# Design review: a nanobody against a bacterial cupin

Target, a bacterial mannose-6-phosphate isomerase-like protein of the cupin superfamily: MHHTSRLAAEFEAIDKYWSPRVIAAANGQYVKIAKVMGDFVWHSHAGEDEFFLVHRGTFVLRYRDGSRTVLKAGDFHVVPRGVEHFPSAPEETWILFVEPAQTKHAGDTETERTRSIEEQTAHLRRETSGIEG

Starting binder, a 120-residue nanobody (VHH): QLQLVESGGGLVQAGGSMRLSCAASGTERIIVMGWHRQAPGKQRELVARIVGEYTKYDDSVKGRFTISRDNTKNTVYLQMNSLKVEDTAVYYCAAVPFGSKVIGGGFNYWGQGTQVTVSS

The predicted pose of the binder on its target:
């Protein structure tokens, strides 16, 4: 199955802050997008690195050692596995991120903010109508 | 549901100071809080907002107004100094909860407003 999509159209489908949407899969990795604003939570991913790319806005990653990295449109950054981080955005920010398909939204800490892989991929199942289901 | 209640408005002389408060009730974590105002016959306009540690102000109030937030009480404040007659308006508290609907950078929840009147 060979699909082409436009990043702008995929972002238009997002209607809630901090609610990841899977837009592609490759080599056991998901390519995800989200619209974010304000603070998330401290978390880490014991088994997964996370690649972040900012499409629009400003994305801030704070670390426990007091350091932070500020990402603008076009900037990217990798959070290594096992490293606790605190994502935030001072304005509505559109991010693309890549991580293994098993990666939990809020890391290894279960919270009400955690979105299941099923929730993140539901739109893909409706579009394929059970062929890959 | 999230409810926002403003307090602290009233009558003040030009050059004076006033502090507005807005308490948010409910169980939702709030990611953005802010103040807007609407003068008679004019459109509602952003006065100030706070997102985490980051603040943004309308140019007309920079240096005179300060927004702050107490996350432990889910309360936002607007300290208004050097008040001018043109600051007369109904002031509205606004908020964006975590996981709320994206509406182009706008606010999802609004208080009923508190009147601020600056006399000359």
């Amino acid at each position: 199955m060979h699909h082409t999509s436009r990043l702008a159209a995929e972002f238009e489908a997002i209607d809630k802050y901090w609610s990841p949407r899977v837009i592609a899969a490759a080599n056991g990795q998901y390519v995800k997008i989200a619209k974010v604003m304000g603070d998330f939570v401290w978390h880490s991913h014991a088994g997964e690195d996370e690649f972040f790319l900012v499409h629009r806005g400003t994305f801030v990653l704070r670390y426990r050692d007091g350091s932070r990295t500020v990402l603008k449109a076009g900037d990217f950054h990798v959070v290594p596995r096992g490293v606790e981080h605190f994502p935030s955005a001072p304005e509505e920010t559109w991010i693309l991120f890549v991580e293994p398909a098993q990666t939990k939204h809020a890391g290894d800490t279960e919270t009400e903010r955690t979105r299941s892989i099923e929730e993140q991929t539901a739109h893909l199942r409706r579009e394929t109508s059970g062929i890959e289901g | 549901q999230l409810q926002l209640v403003e307090s602290g408005g009233g009558l003040v002389q030009a050059g004076g100071s006033m502090r507005l408060s807005c308490a948010a009730s409910g169980t939702e974590r709030i990611i953005v809080m802010g103040w807007h105002r609407q003068a008679p016959g004019k459109q509602r306009e952003l006065v100030a907002r706070i997102v985490g540690e980051y603040t943004k102000y309308d140019d007309s109030v920079k240096g005179r107004f300060t927004i702050s937030r107490d996350n432990t009480k889910n309360t936002v404040y607007l300290q208004m100094n050097s008040l001018k007659v043109e600051d007369t308006a109904v002031y509205y508290c606004a908020a964006v909860p975590f996981g709320s609907k994206v509406i182009g950078g706008g606010f999802n929840y609004w208080g009923q407003g508190t009147q601020v009147t600056v006399s000359s």

The site combined several target loops with neighbouring strands. The binder's CDR3 lay along target Asp15 to Trp18 and reached Phe40 and Arg113. CDR1 met target Met37 and the backbone of Asp39 and Phe40, while CDR2 sat against target Pro90 and Arg68.

The binding verdicts below came from evaluating predicted interfaces, so structures and outcomes alike were computed, not measured. Residues are numbered sequentially along each chain, not by an antibody scheme. Each variant was compared with the reference, the best design up to that point.

## 1. Valine 96 to tryptophan

The valine 96 to tryptophan variant was predicted to be strongly detrimental. In the reference, this CDR3 valine rested against target Tyr17. The variant could not be placed reliably on the target, so its new contacts were unknown. The large indole ring probably did not fit a space that suited valine.

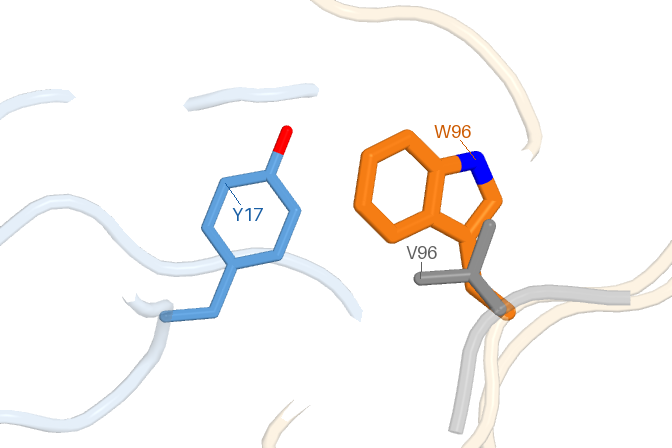
Valine 96 to tryptophan, with the old side chain in gray, the new one in orange and target Tyr17 in blue. Only one of the repeated predictions is pictured each time, with dashes for its possible hydrogen bonds; the description keeps to bonds found in a majority of the models.

## 2. Tyrosine 54 to arginine

For tyrosine 54 to arginine, the predicted call was greatly reduced binding. The CDR2 tyrosine had hydrogen-bonded to target Arg68 and lain against Pro90, and no dependable binding arrangement emerged without it. Arginine removed an aromatic face and brought positive charge near target Arg68, either of which could have hurt.

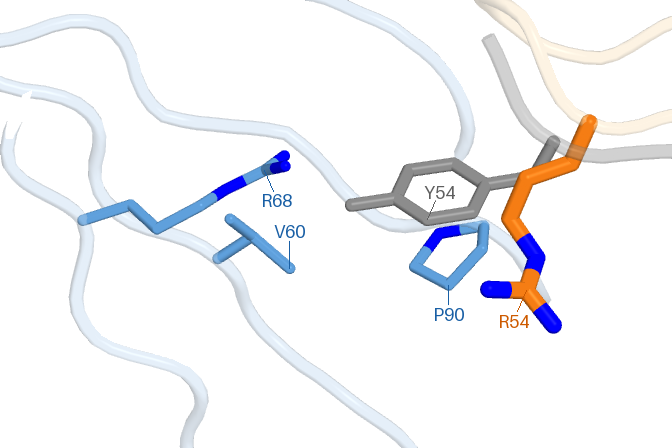
Tyrosine 54 to arginine, with target Val60, Arg68 and Pro90.

## 3. Valine 102 to lysine

The valine 102 to lysine mutant was classed as affinity-neutral in the prediction, and the reference stayed. This CDR3 valine had made a backbone hydrogen bond with target Asp15 and nestled against Asp15, Lys16, Tyr17 and Lys35. Lysine only grazed Asp15 and Tyr17.

Elsewhere, binder Val51 gained contact with target Met37, and binder Gly105 lost its backbone hydrogen bond to target Glu92. The contacts did not clearly explain why these losses cost so little.

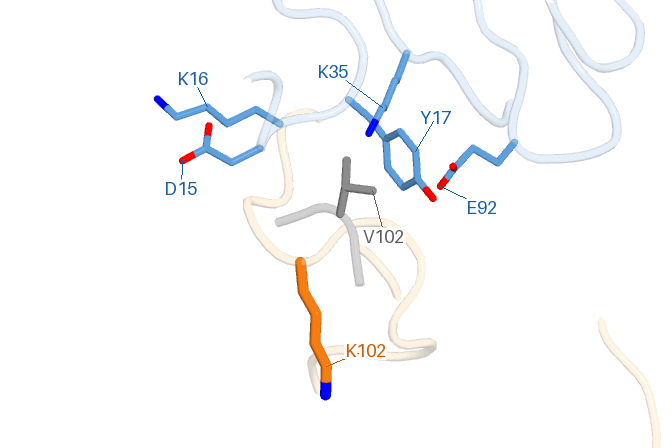
Valine 102 to lysine, with target Asp15, Lys16, Tyr17, Lys35 and Glu92.

## 4. Tyrosine 54 to methionine

With tyrosine 54 to methionine, the binder's modelled hold on the target loosened. No trustworthy complex was obtained. Methionine is hydrophobic, but lacks both the ring that met target Pro90 and the hydroxyl available to bond with Arg68. Since an uncharged replacement also suffered, charge alone seemed not to explain this position's sensitivity.

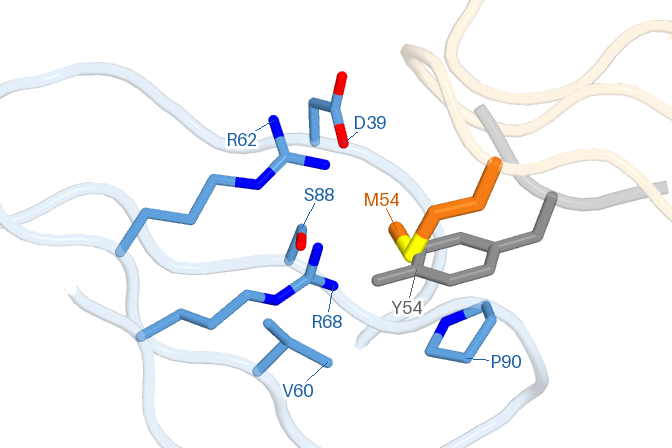
Tyrosine 54 to methionine, with target residues including Val60, Arg68, Ser88 and Pro90.

## 5. Arginine 29 to lysine

Arginine 29 to lysine left predicted binding essentially unchanged and was not adopted. The CDR1 arginine had hydrogen-bonded to the backbone of target Asp39 and Phe40, and lay against target Arg113 despite their like charges. Lysine kept the Arg113 contact and the positive charge but lost the hydrogen bonds, which suggested that those bonds were dispensable.

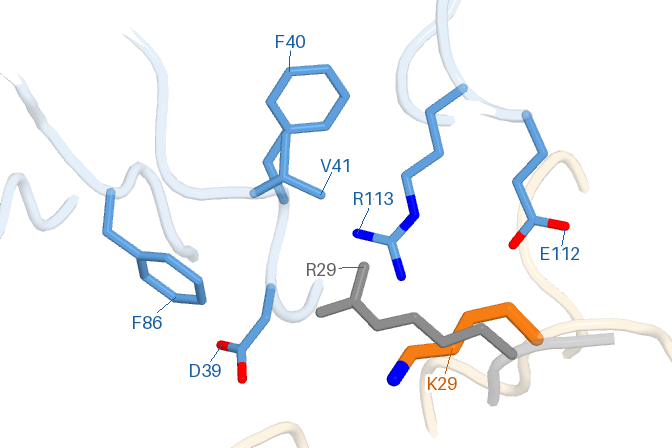
Arginine 29 to lysine, with target residues including Asp39, Phe40 and Arg113.

## 6. Phenylalanine 98 to glycine

The computed verdict on phenylalanine 98 to glycine was strongly detrimental. The CDR3 ring had fitted against target Trp18, Phe40 and Arg113, and without it the binder's position became uncertain. Glycine offers no side chain to bury and makes a loop more flexible, and both effects may have contributed.

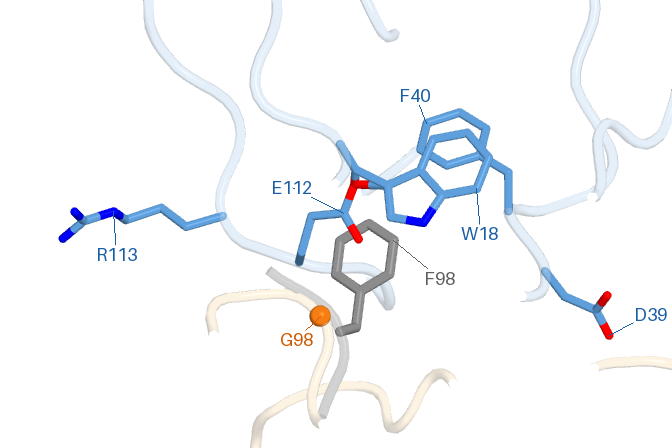
Phenylalanine 98 to glycine, with target residues including Trp18, Phe40 and Arg113.

## 7. Phenylalanine 98 to isoleucine

For phenylalanine 98 to isoleucine, the predicted call was no real effect on binding, so phenylalanine stayed. Isoleucine still leaned on target Arg113 but no longer packed against Trp18 or Phe40. Set beside the glycine variant, this suggested that a substantial hydrophobic side chain was enough, even without an aromatic ring.

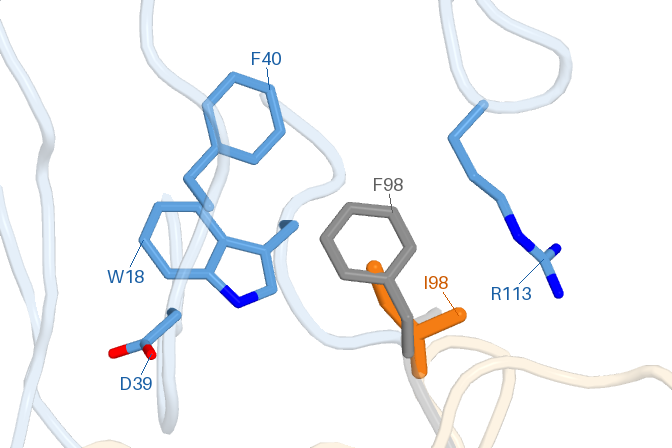
Phenylalanine 98 to isoleucine, with target Trp18, Asp39, Phe40 and Arg113.

## 8. Arginine 29 to methionine

The arginine 29 to methionine mutant was classed as affinity-reducing in the prediction. The model was too uncertain to show what replaced arginine's contacts with target Asp39, Phe40 and Arg113. Lysine had been tolerated and is of similar length to methionine, so the positive charge probably mattered, perhaps because of the nearby acidic Asp39.

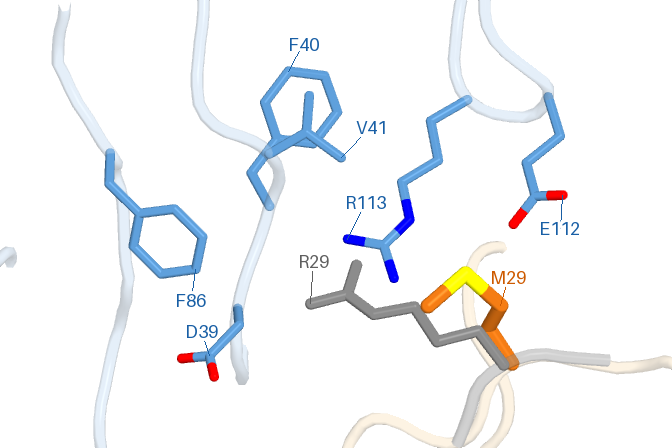
Arginine 29 to methionine, with target residues including Asp39, Phe40, Glu112 and Arg113.

## 9. Glycine 52 to histidine

With glycine 52 to histidine, the binder's predicted hold loosened. This CDR2 glycine had only brushed target Asp39, and the variant gave no reliable structure of the complex. So light a contact explained little. Histidine may have crowded the interface or disturbed a loop shape that depended on glycine.

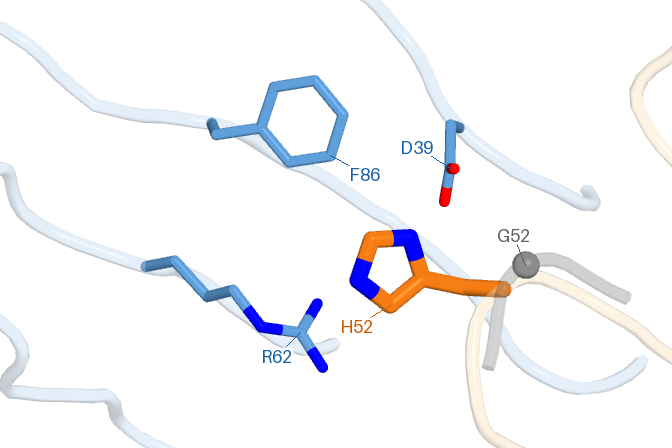
Glycine 52 to histidine, with target Asp39, Arg62 and Phe86.

## 10. Valine 102 to isoleucine

Valine 102 to isoleucine greatly strengthened predicted binding, and the variant became the reference. Isoleucine kept the backbone hydrogen bond with target Asp15 and the packing against Asp15, Lys16, Tyr17 and Lys35. It retains valine's branching and adds one carbon, so it plausibly filled the same space more fully.

Binder Val51 again gained contact with target Met37, and binder Gly105 lost its bond to target Glu92. Both shifts had also accompanied the neutral lysine variant, so they were unlikely to explain the gain alone.

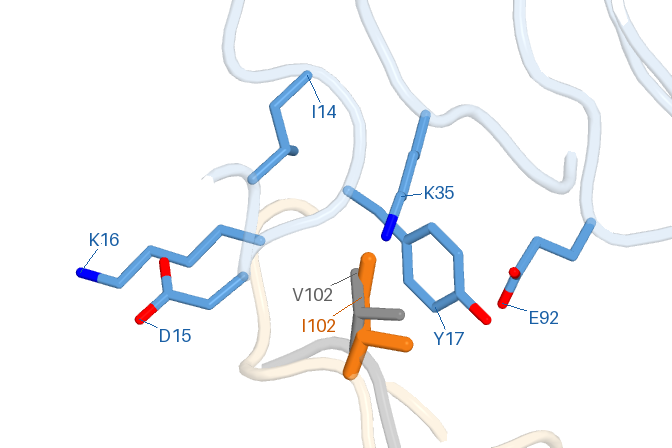
Valine 102 to isoleucine, with target residues including Asp15, Lys16, Tyr17 and Lys35.

## 11. Arginine 49 to phenylalanine

The arginine 49 to phenylalanine variant was computed to be strongly detrimental. The CDR2 arginine had donated a hydrogen bond to the backbone of target Pro90, which a phenyl ring cannot do. The variant had no well-defined placement, so loss of that bond could not be separated from loss of charge or a poor fit of the ring.

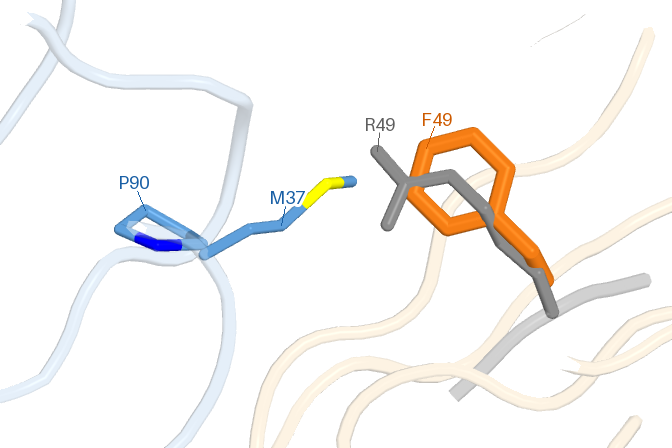
Arginine 49 to phenylalanine, with target Met37 and Pro90.

## 12. Lysine 101 to arginine

For lysine 101 to arginine, the predicted call was reduced binding. At this CDR3 position, both residues made only glancing contact with target Asp15 and Lys16, and both carry a positive charge. The contacts did not account for the result.

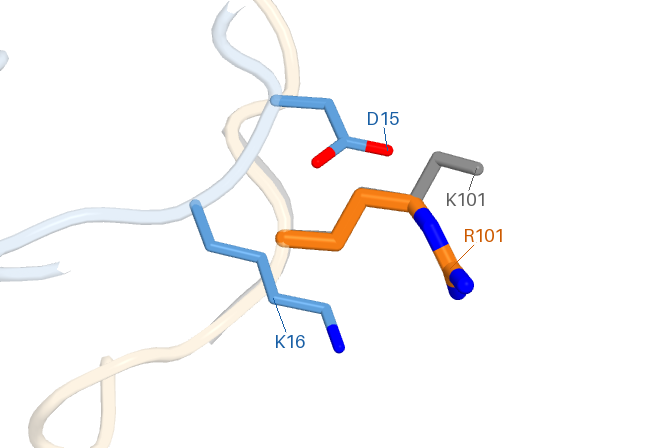
Lysine 101 to arginine, with target Asp15 and Lys16.

## 13. Serine 100 to alanine

The serine 100 to alanine mutant was classed as affinity-enhancing in the prediction, and Ala100 joined Ile102 in the reference. The hydrogen bond between this CDR3 residue and target Tyr17 ran from backbone to backbone and survived. No new contact explained the gain, though removing the hydroxyl may have lowered the cost of shedding water there.

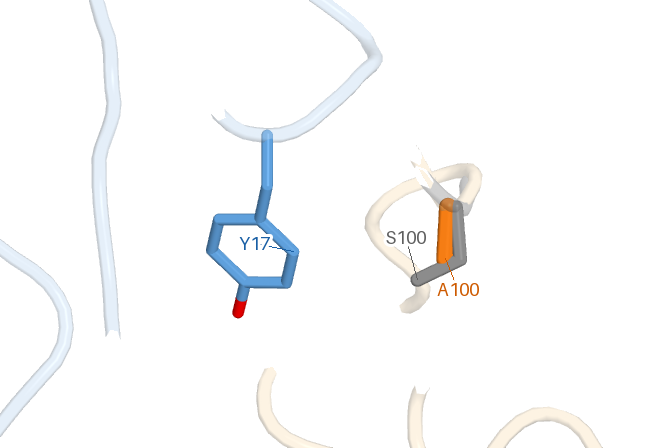
Serine 100 to alanine, with target Tyr17.

## 14. Tyrosine 54 to tryptophan

With tyrosine 54 to tryptophan, the binder's modelled hold tightened, and the mutation was carried forward. In the preceding reference, tyrosine had rested on target Pro90 without its earlier hydrogen bond to Arg68. Tryptophan spread across target Val60, Ser88, Ala89 and Pro90. Together with the arginine and methionine results, this suggested that the largely nonpolar patch suited a broad aromatic face.

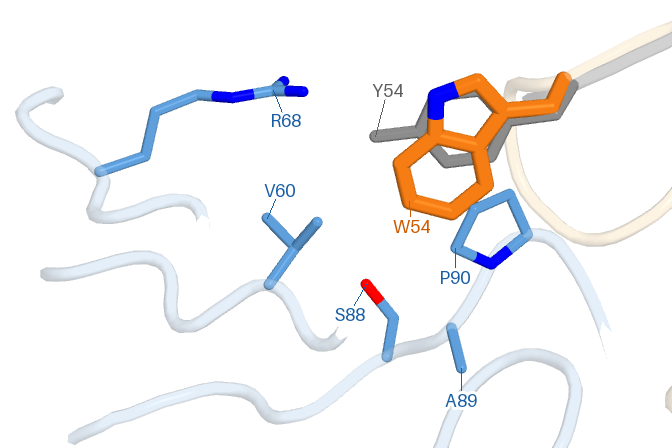
Tyrosine 54 to tryptophan, with target Val60, Arg68, Ser88, Ala89 and Pro90.

## 15. Valine 32 to tyrosine

Valine 32 to tyrosine greatly weakened predicted binding. Either residue at this CDR1 position touched target Met37, but with tyrosine, binder Val51 lost its own contact with that methionine. The larger ring probably disrupted the close fit of small hydrophobic side chains around it.

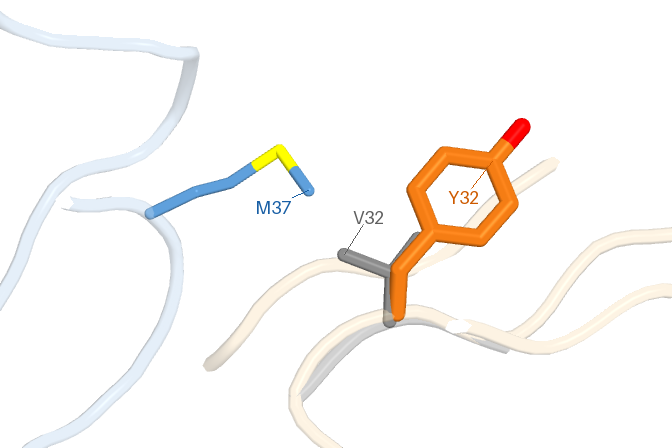
Valine 32 to tyrosine, with target Met37.

## 16. Phenylalanine 98 to glutamine

The predicted verdict on phenylalanine 98 to glutamine was strongly detrimental. Glutamine stayed against target Arg113 and hydrogen-bonded to it, but gave up Trp18 and Phe40. Binder Ala100 also lost its backbone bond to target Tyr17.

Isoleucine had lost the same aromatic partners without penalty, although in an earlier reference. The likelier causes were therefore a polar group in a hydrophobic setting and the disturbed CDR3 backbone pairing.

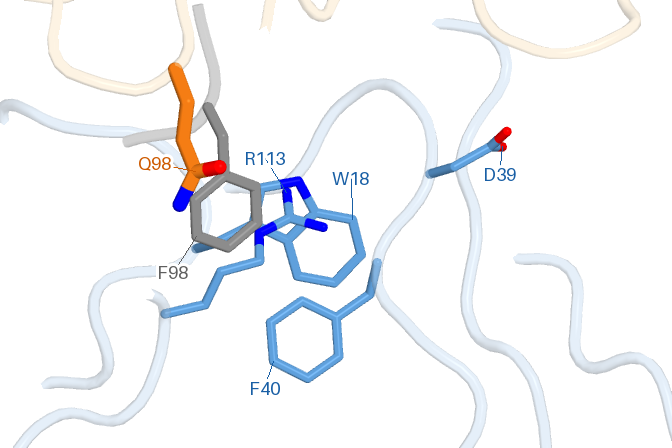
Phenylalanine 98 to glutamine, with target Trp18, Asp39, Phe40 and Arg113.

## The final design and what the predictions favored

The best design combined valine 102 to isoleucine, serine 100 to alanine and tyrosine 54 to tryptophan. Its interface was modelled with confidence, and it was predicted to bind far better than the starting nanobody.

Final sequence: QLQLVESGGGLVQAGGSMRLSCAASGTERIIVMGWHRQAPGKQRELVARIVGEWTKYDDSVKGRFTISRDNTKNTVYLQMNSLKVEDTAVYYCAAVPFGAKIIGGGFNYWGQGTQVTVSS

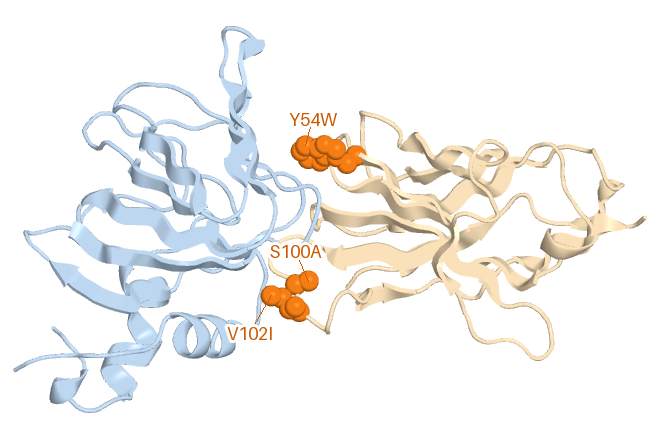
The final complex, with the target in pale blue, the binder in pale orange and the mutated side chains Trp54, Ala100 and Ile102 as orange spheres.

In CDR3, the predictions favored backbone pairing with target Asp15 and Tyr17, supported by nonpolar side chains: isoleucine at binder position 102, alanine at 100, a compact valine at 96, and phenylalanine or isoleucine at 98. In CDR2, they favored a large aromatic at 54 over the target's Pro90 patch and arginine at 49 for that proline's backbone. Binder Glu53 formed salt bridges with target Arg62 and Arg68 in the final model, but was never varied. In CDR1, they favored a positive residue at 29 and a small hydrophobic one at 32, which met target Met37 alongside binder Ile31 and Val51.

The predictions argued against bulky rings at binder positions 32, 49, 52 and 96, arginine or methionine at 54, glycine or glutamine at 98, methionine at 29 and arginine at 101. Added size was favored only at 54 and 102, where it extended the kind of side chain already there.